# Fitting an antibody to a sheet and loop of chicken transthyretin

This site on chicken transthyretin poses a problem of mixed chemistry. Its strands expose leucines and valine among small polar residues, while the neighboring loops present charged side chains and backbone groups. An antibody has to cover the greasy surface without leaving those polar groups buried and unpaired.

Target sequence: APLVSHGSVDSKCPLMVKVLDAVRGSPAANVAVKVFKKAADGTWQDFATGKTTEFGEIHELTTEEQFVEGVYRVEFDTSSYWKGLGLSPFHEYADVVFTANDSGHRHYTIAALLSPFSYSTTAVVSDPQE

Starting Fv: VH: QVQLQESGPGLVKPSETLSLTCTVSGFSVLLYLVHWVRQAPGKGLEWLGVIFGDLYQRYNTPFTSRLTISVDTSKNQFSLKLSSVTAADTAVYYCARLDGGTISHWGQGTLVTVSS VL: EIVLTQSPDFQSVTPKEKVTITCRASQSVSSFLHWYQQKPDQSPKLLIKHASTLVSGIPSRFSGSGSGTDFTLTINSLEAEDAATYYCQQNFLQPATFGQGTKLEIK

A model of the two together, with the target as the first chain:
């Protein structure tokens, strides 16, 4: 029989990443991403991991319940991406550090636009109450 | 439902600026690559450029001095402006969303005729 | 820029026959080559992505092959509704470019 799960993991996406390849003008697929949360002692602790799809996205990195107020670091393995395409990147990785949910719970999309020698990032922040 | 729809004047005089909008629904204008492509009557498809939010635009080389592609998040719209038009700019203009690495969601297109 | 040259420009074909359209790139595009179908007064429709992946909802008589510089679209038992113009398109490097098109007509 199916289990009824109180507080079940919802399918909402409170933290999503989107990665684009500026050389090809396309999503960057198969980019490994790690997310860390800053601990009280100032060290980075593992929080989530994933790999971008053909759409350059990772959904289900975390849940509404897990994604509490804090300082987060999203790390994109950009060097492996460029090396896999036969290009020599400058950066070992790209990261984005931000404070989440300090003014109430929000949904975040962290976008990264990648070039071999530069990257840009932007965030889209939304209120899920809509 | 992802939808894109082009709009603008059907007739533009030579030397003036062609101005089009692409109204979208079903996705965030800041999070997807949107392309503009045109097709002169009886001719093939010509890529004009691409935009990603307010971070990134690229234009096909012949158009770099005349073409501007922009986004208006409050209206959920993309815009195309092509200055100093001639009869050679008469075409059906498409906006389209890149999805899964390919341009897969196209608007219906809008014909712009450049004529005196 | 990367030039895509299609062959043939035009082909008149009998229903049920196999049709082959080629696309040659002026330099390698790896597998970043896509095929579109366009009928008169309609927007282009994506058929094949990444050289060989059939798009959901497209009939299985369509297939694609190739990598690098030489690519082929095959229609394996042509139907009357397949009369259209077909375009290859690359997005390996910007600017994105299209082939000049191949028009198929029914005899």

Every structure and binding outcome here is a computational prediction, not a measurement. HC and LC mark the antibody's heavy and light chains, each numbered sequentially rather than by an antibody scheme.

## HC CDR1 and the strands

The first variant combines HC L31Y and HC L33Q. In the starting design, our initial template, HC L31 rests on target T109 and V124 and makes a backbone hydrogen bond to K18, while HC L33 lies against target L20 and S26.

The variant comes out far behind in the prediction and is dropped. Its pose is too uncertain to read contacts from. Extra bulk at HC 31 or an amide on a nonpolar patch could be responsible.

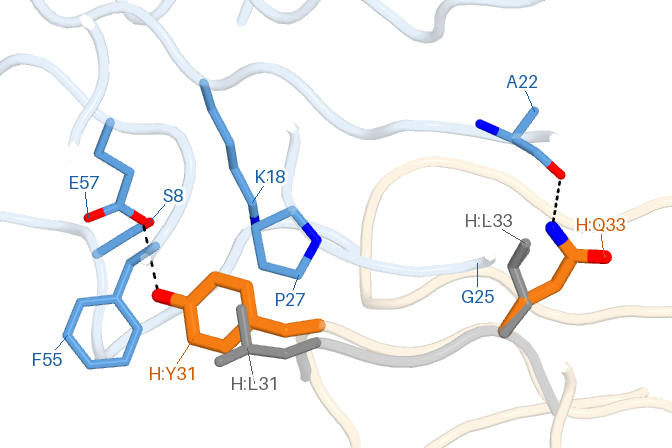
HC L31Y and L33Q near target K18, A22 and P27, with the old binder laid onto the new pose, old side chains gray, new ones orange and target residues blue. Only one of the repeated predictions is pictured each time, with dashes for its possible hydrogen bonds; the text follows the consensus of the predictions, so the two can differ.

## LC CDR3 and HC CDR2

The next variant carries LC L93R, Q94L and A96W. LC L93 grazes target V23, LC Q94 leans on target R24 and G25, and LC A96 has no lasting contact.

Together they are predicted to stabilize the complex greatly, and all three enter the template. LC L94 keeps the packing and adds a backbone-to-backbone hydrogen bond with target V23. LC W96 bonds to the backbone of target R24, while LC R93 stays peripheral. Elsewhere, HC H35 gains a bond to the target G25 backbone and LC F32 reaches target L85. Better pairing of the loop's backbone is a plausible reason, though no substitution can take sole credit.

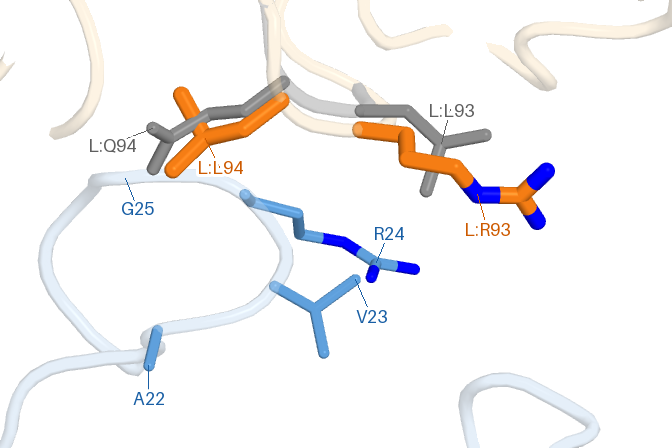
LC Q94L and L93R beside target A22, V23, R24 and G25.

HC L55M and Q57R are then combined with LC W96A. HC L55 sits on target T122, HC Q57 makes no steady contact, and LC W96 supplies its bond to target R24.

The variant is about level by the score, so the template stays. HC M55 covers target T121 and T122, and HC R57 remains unengaged. The bonds from LC W96 and HC H35 both vanish, suggesting that the tryptophan is dispensable, unless the other changes compensate.

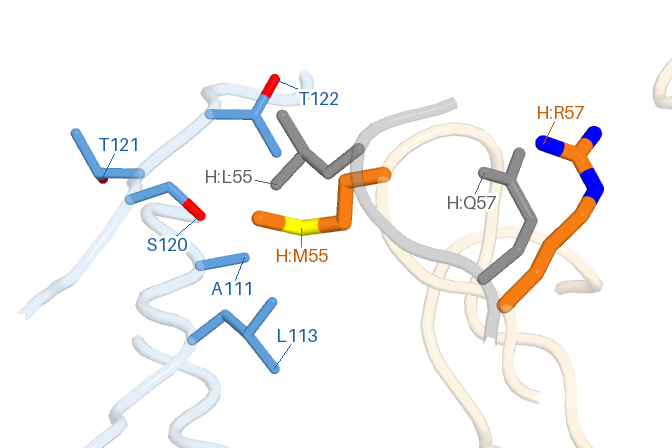
HC L55M and Q57R with target L113, T121 and T122.

A related variant joins HC L55M and LC W96A to LC L94Q. Besides the residues touching target T122 and R24, it thus replaces the leucine whose backbone pairs with target V23.

It is far inferior by the score and is set aside. HC M55 touches target L113 and T122. LC Q94 bonds to the target R24 backbone but loses the V23 pairing. The LC W96 and HC H35 bonds go again, as does LC F32's contact with target L85. Since the other two substitutions are tolerated in the preceding variant, glutamine is the leading suspect.

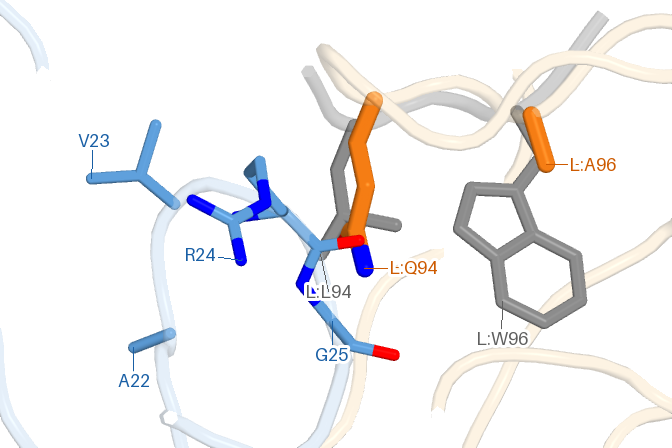
LC L94Q and W96A at the target loop from A22 to G25.

LC R93D and L94I alter the same loop. The arginine only brushes target V23 and R24, while the leucine pairs with V23 and lies on R24 and G25.

The prediction is essentially unchanged, and the template is retained. LC I94 loses the packing but preserves the backbone bond, which may therefore matter more. LC D93 remains marginal, probably explaining why reversing its charge is tolerated.

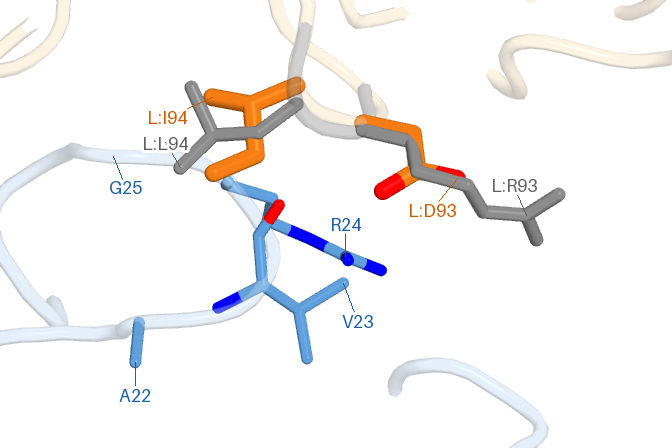
LC L94I and R93D next to target V23, R24 and G25.

## The CDR1 loops of both chains

HC L31F comes with LC F32Y. The leucine contacts target T109 and V124, and the LC phenylalanine touches target R24 and the helical residue L85.

This variant comes out neither ahead nor behind and is not adopted. HC F31 keeps both contacts and makes a backbone bond to target K18. LC Y32 retains only R24, and the salt bridge from LC K49 to target E54 is lost. A ring evidently fits at HC 31, so bulk alone is unlikely to explain the first variant.

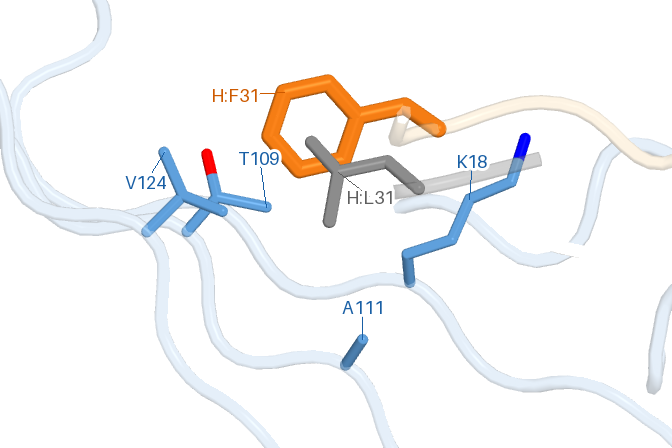
HC L31F among target K18, T109, A111 and V124.

## HC CDR2 and the neighboring CDR3 loops

Next come HC Y56F and G101A. The tyrosine lies on target A22 and L113 and hydrogen-bonds to the A22 backbone. The glycine skims target S26, P27 and E54.

The pair is superior by the score and joins the template. HC F56 keeps the packing without the hydrogen bond, and HC A101 has no stable contact. The hydroxyl may not repay the cost of shedding its water, or alanine may stiffen CDR3; this variant cannot separate the two.

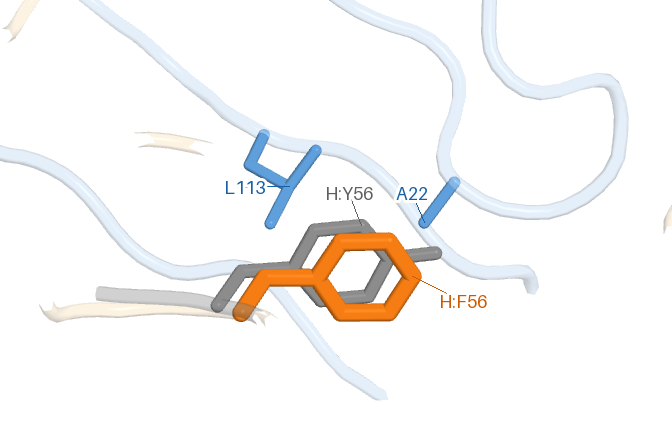
HC Y56F against target A22 and L113.

HC L55M is now paired with LC N91Y. The leucine rests on target T122, and the asparagine lightly touches target R24 and S26.

Predicted stability is about the same, and neither is kept. HC M55 only grazes target S120 through T122, and LC Y91 engages no more than asparagine does. HC F52 trades target L113 for A111, and HC Y32 loses its bond to target E57, apparently at little net cost.

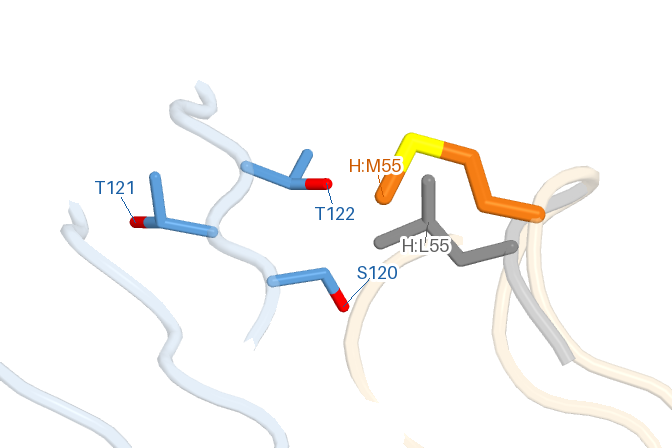
HC L55M over target S120, T121 and T122.

Another variant couples HC L55M, over target T122, with HC S104A, where the serine has no regular target partner.

It ties with the template, which stands. Methionine now spreads across target L113 and S120 through T122, while HC A104 stays unengaged. HC A101 and T102 reach target E54 and F55, respectively, but HC D99 approaches the like-charged target E57. Repulsion may offset the added packing.

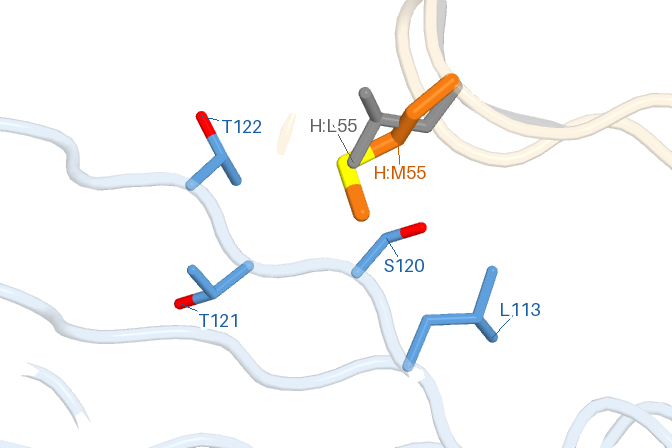
HC L55M with target L113 and S120 through T122.

HC L55M, HC Q57R and LC N91Y are then tried together. Of the original residues, only the leucine has a firm contact, with target T122.

The result is again comparable by the score, leaving the template in place. HC M55 reaches target L113, T121 and T122, HC R57 finds no partner, and LC Y91 brushes target R24. HC L31 gains a backbone bond to target K18, but both it and HC L30 leave target V124. Across these combinations, methionine seems to rearrange contacts without clear benefit.

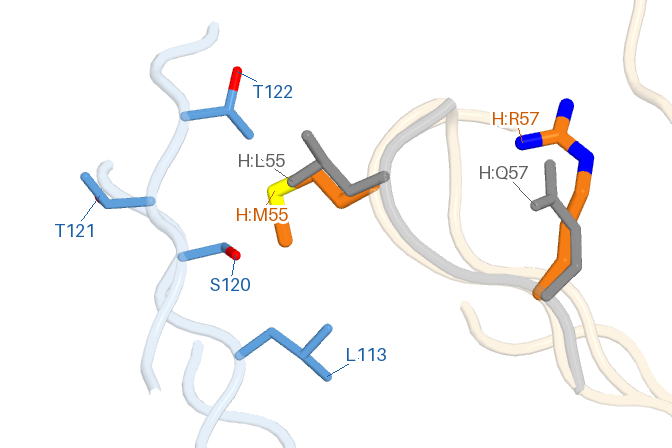
HC L55M and Q57R near target L113, T121 and T122.

The following variant has HC F52Y and LC N91Y. The phenylalanine bridges target L20 and L113, while the asparagine sits loosely by target R24 and S26.

The pair is predicted to destabilize the complex and is discarded. HC Y52 keeps only L20, LC Y91 remains marginal, and HC Y32 loses its bond to target E57. New backbone bonds from HC residues 26 to 28 to the target's N-terminal segment do not rescue it. Because LC N91Y appears in two neutral variants, a hydroxyl on the leucine patch is the likelier cause.

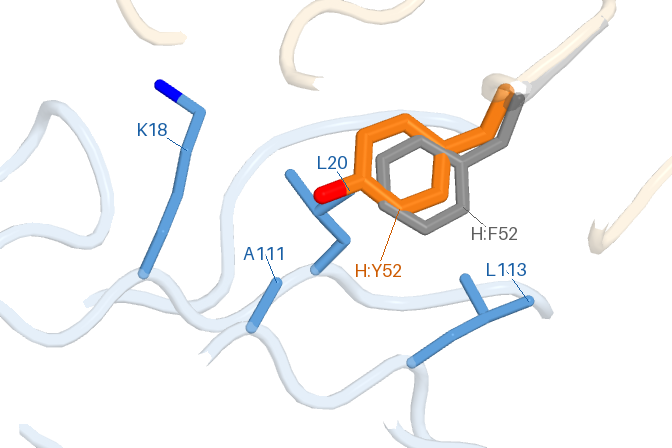
HC F52Y among target K18, L20, A111 and L113.

## The rim, the target loop and HC CDR3

HC V29L and T102E replace two residues that have no consistent contact with the target.

The variant comes out slightly ahead in the prediction and becomes the template. Neither new side chain engages steadily, and HC H35 loses its packing against target G25. The contacts do not explain this small gain.

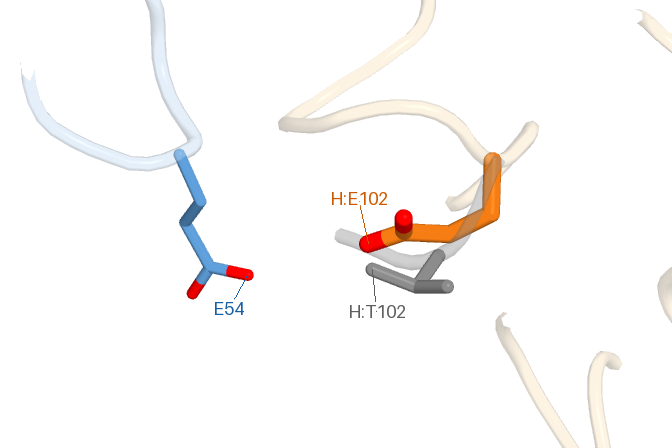
HC T102E with target E54.

HC F56Y and LC L94Q restore two starting residues. The phenylalanine covers target A22 and L113, and the leucine holds the target loop from V23 to G25.

They are predicted to destabilize the complex severely, and the template is unchanged. HC Y56 regains its bond to target A22, but LC Q94 merely skims the loop, without the V23 pairing. HC F52 also leaves target L113, and LC F32 leaves target L85. Both substitutions may contribute, although glutamine at LC 94 once more accompanies a large loss.

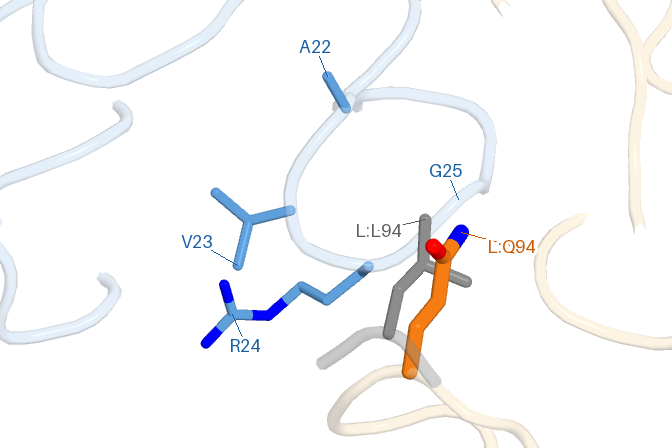
LC L94Q beside target A22 through G25.

HC L98A and I103L are combined with LC S31N. HC L98 presses on target S26 and P27, whereas the other two have no steady contact.

This variant is inferior by the score and is not kept. None of the new residues holds the target, and HC L31 leaves target T109 and V124 as HC S28 and L30 meet the target's N-terminal segment. Lost packing at HC 98 is the simplest explanation, though it is not isolated.

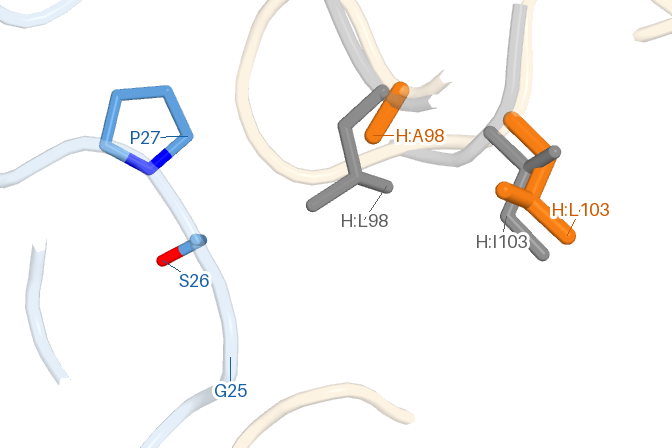
HC L98A and I103L near target G25, S26 and P27.

## The whole interface

The best design carries HC V29L, Y56F, G101A and T102E with LC L93R, Q94L and A96W, and comes out far ahead of the start in the prediction.

Final Fv: VH: QVQLQESGPGLVKPSETLSLTCTVSGFSLLLYLVHWVRQAPGKGLEWLGVIFGDLFQRYNTPFTSRLTISVDTSKNQFSLKLSSVTAADTAVYYCARLDGAEISHWGQGTLVTVSS VL: EIVLTQSPDFQSVTPKEKVTITCRASQSVSSFLHWYQQKPDQSPKLLIKHASTLVSGIPSRFSGSGSGTDFTLTINSLEAEDAATYYCQQNFRLPWTFGQGTKLEIK

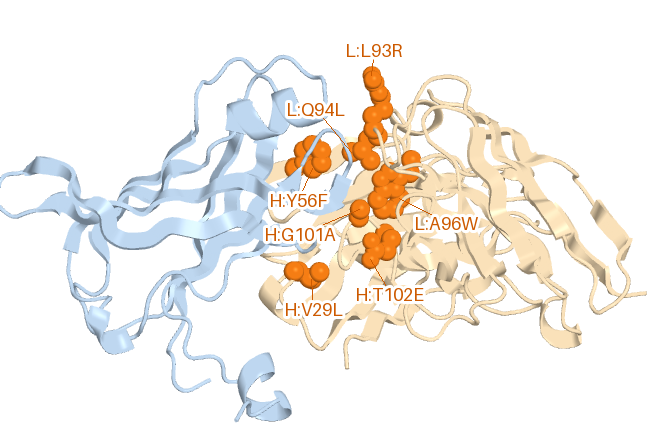
The final complex, with the target pale blue, the binder pale orange and side chains that differ from the start as orange spheres.

The predictions favor nonpolar cover for the strands: leucines at HC 30 and 31 over target V124, at HC 33 over L20 and at HC 98 over S26 and P27, with phenylalanines at HC 52 and 56 around target L113. At the target loop, they favor leucine or isoleucine at LC 94, with its backbone paired to V23. LC F32 and F92 lie against target R24, and LC W96 adds a bond that appears optional. HC Y32 and LC K49 provide polar partners for target E57 and E54.

There appears to be latitude at HC 55 and 57 and LC 91 and 93. The changes to avoid, inferred from combined substitutions, are glutamine at LC 94 above all, tyrosine at HC 52, alanine at HC 98, and HC L31Y together with L33Q.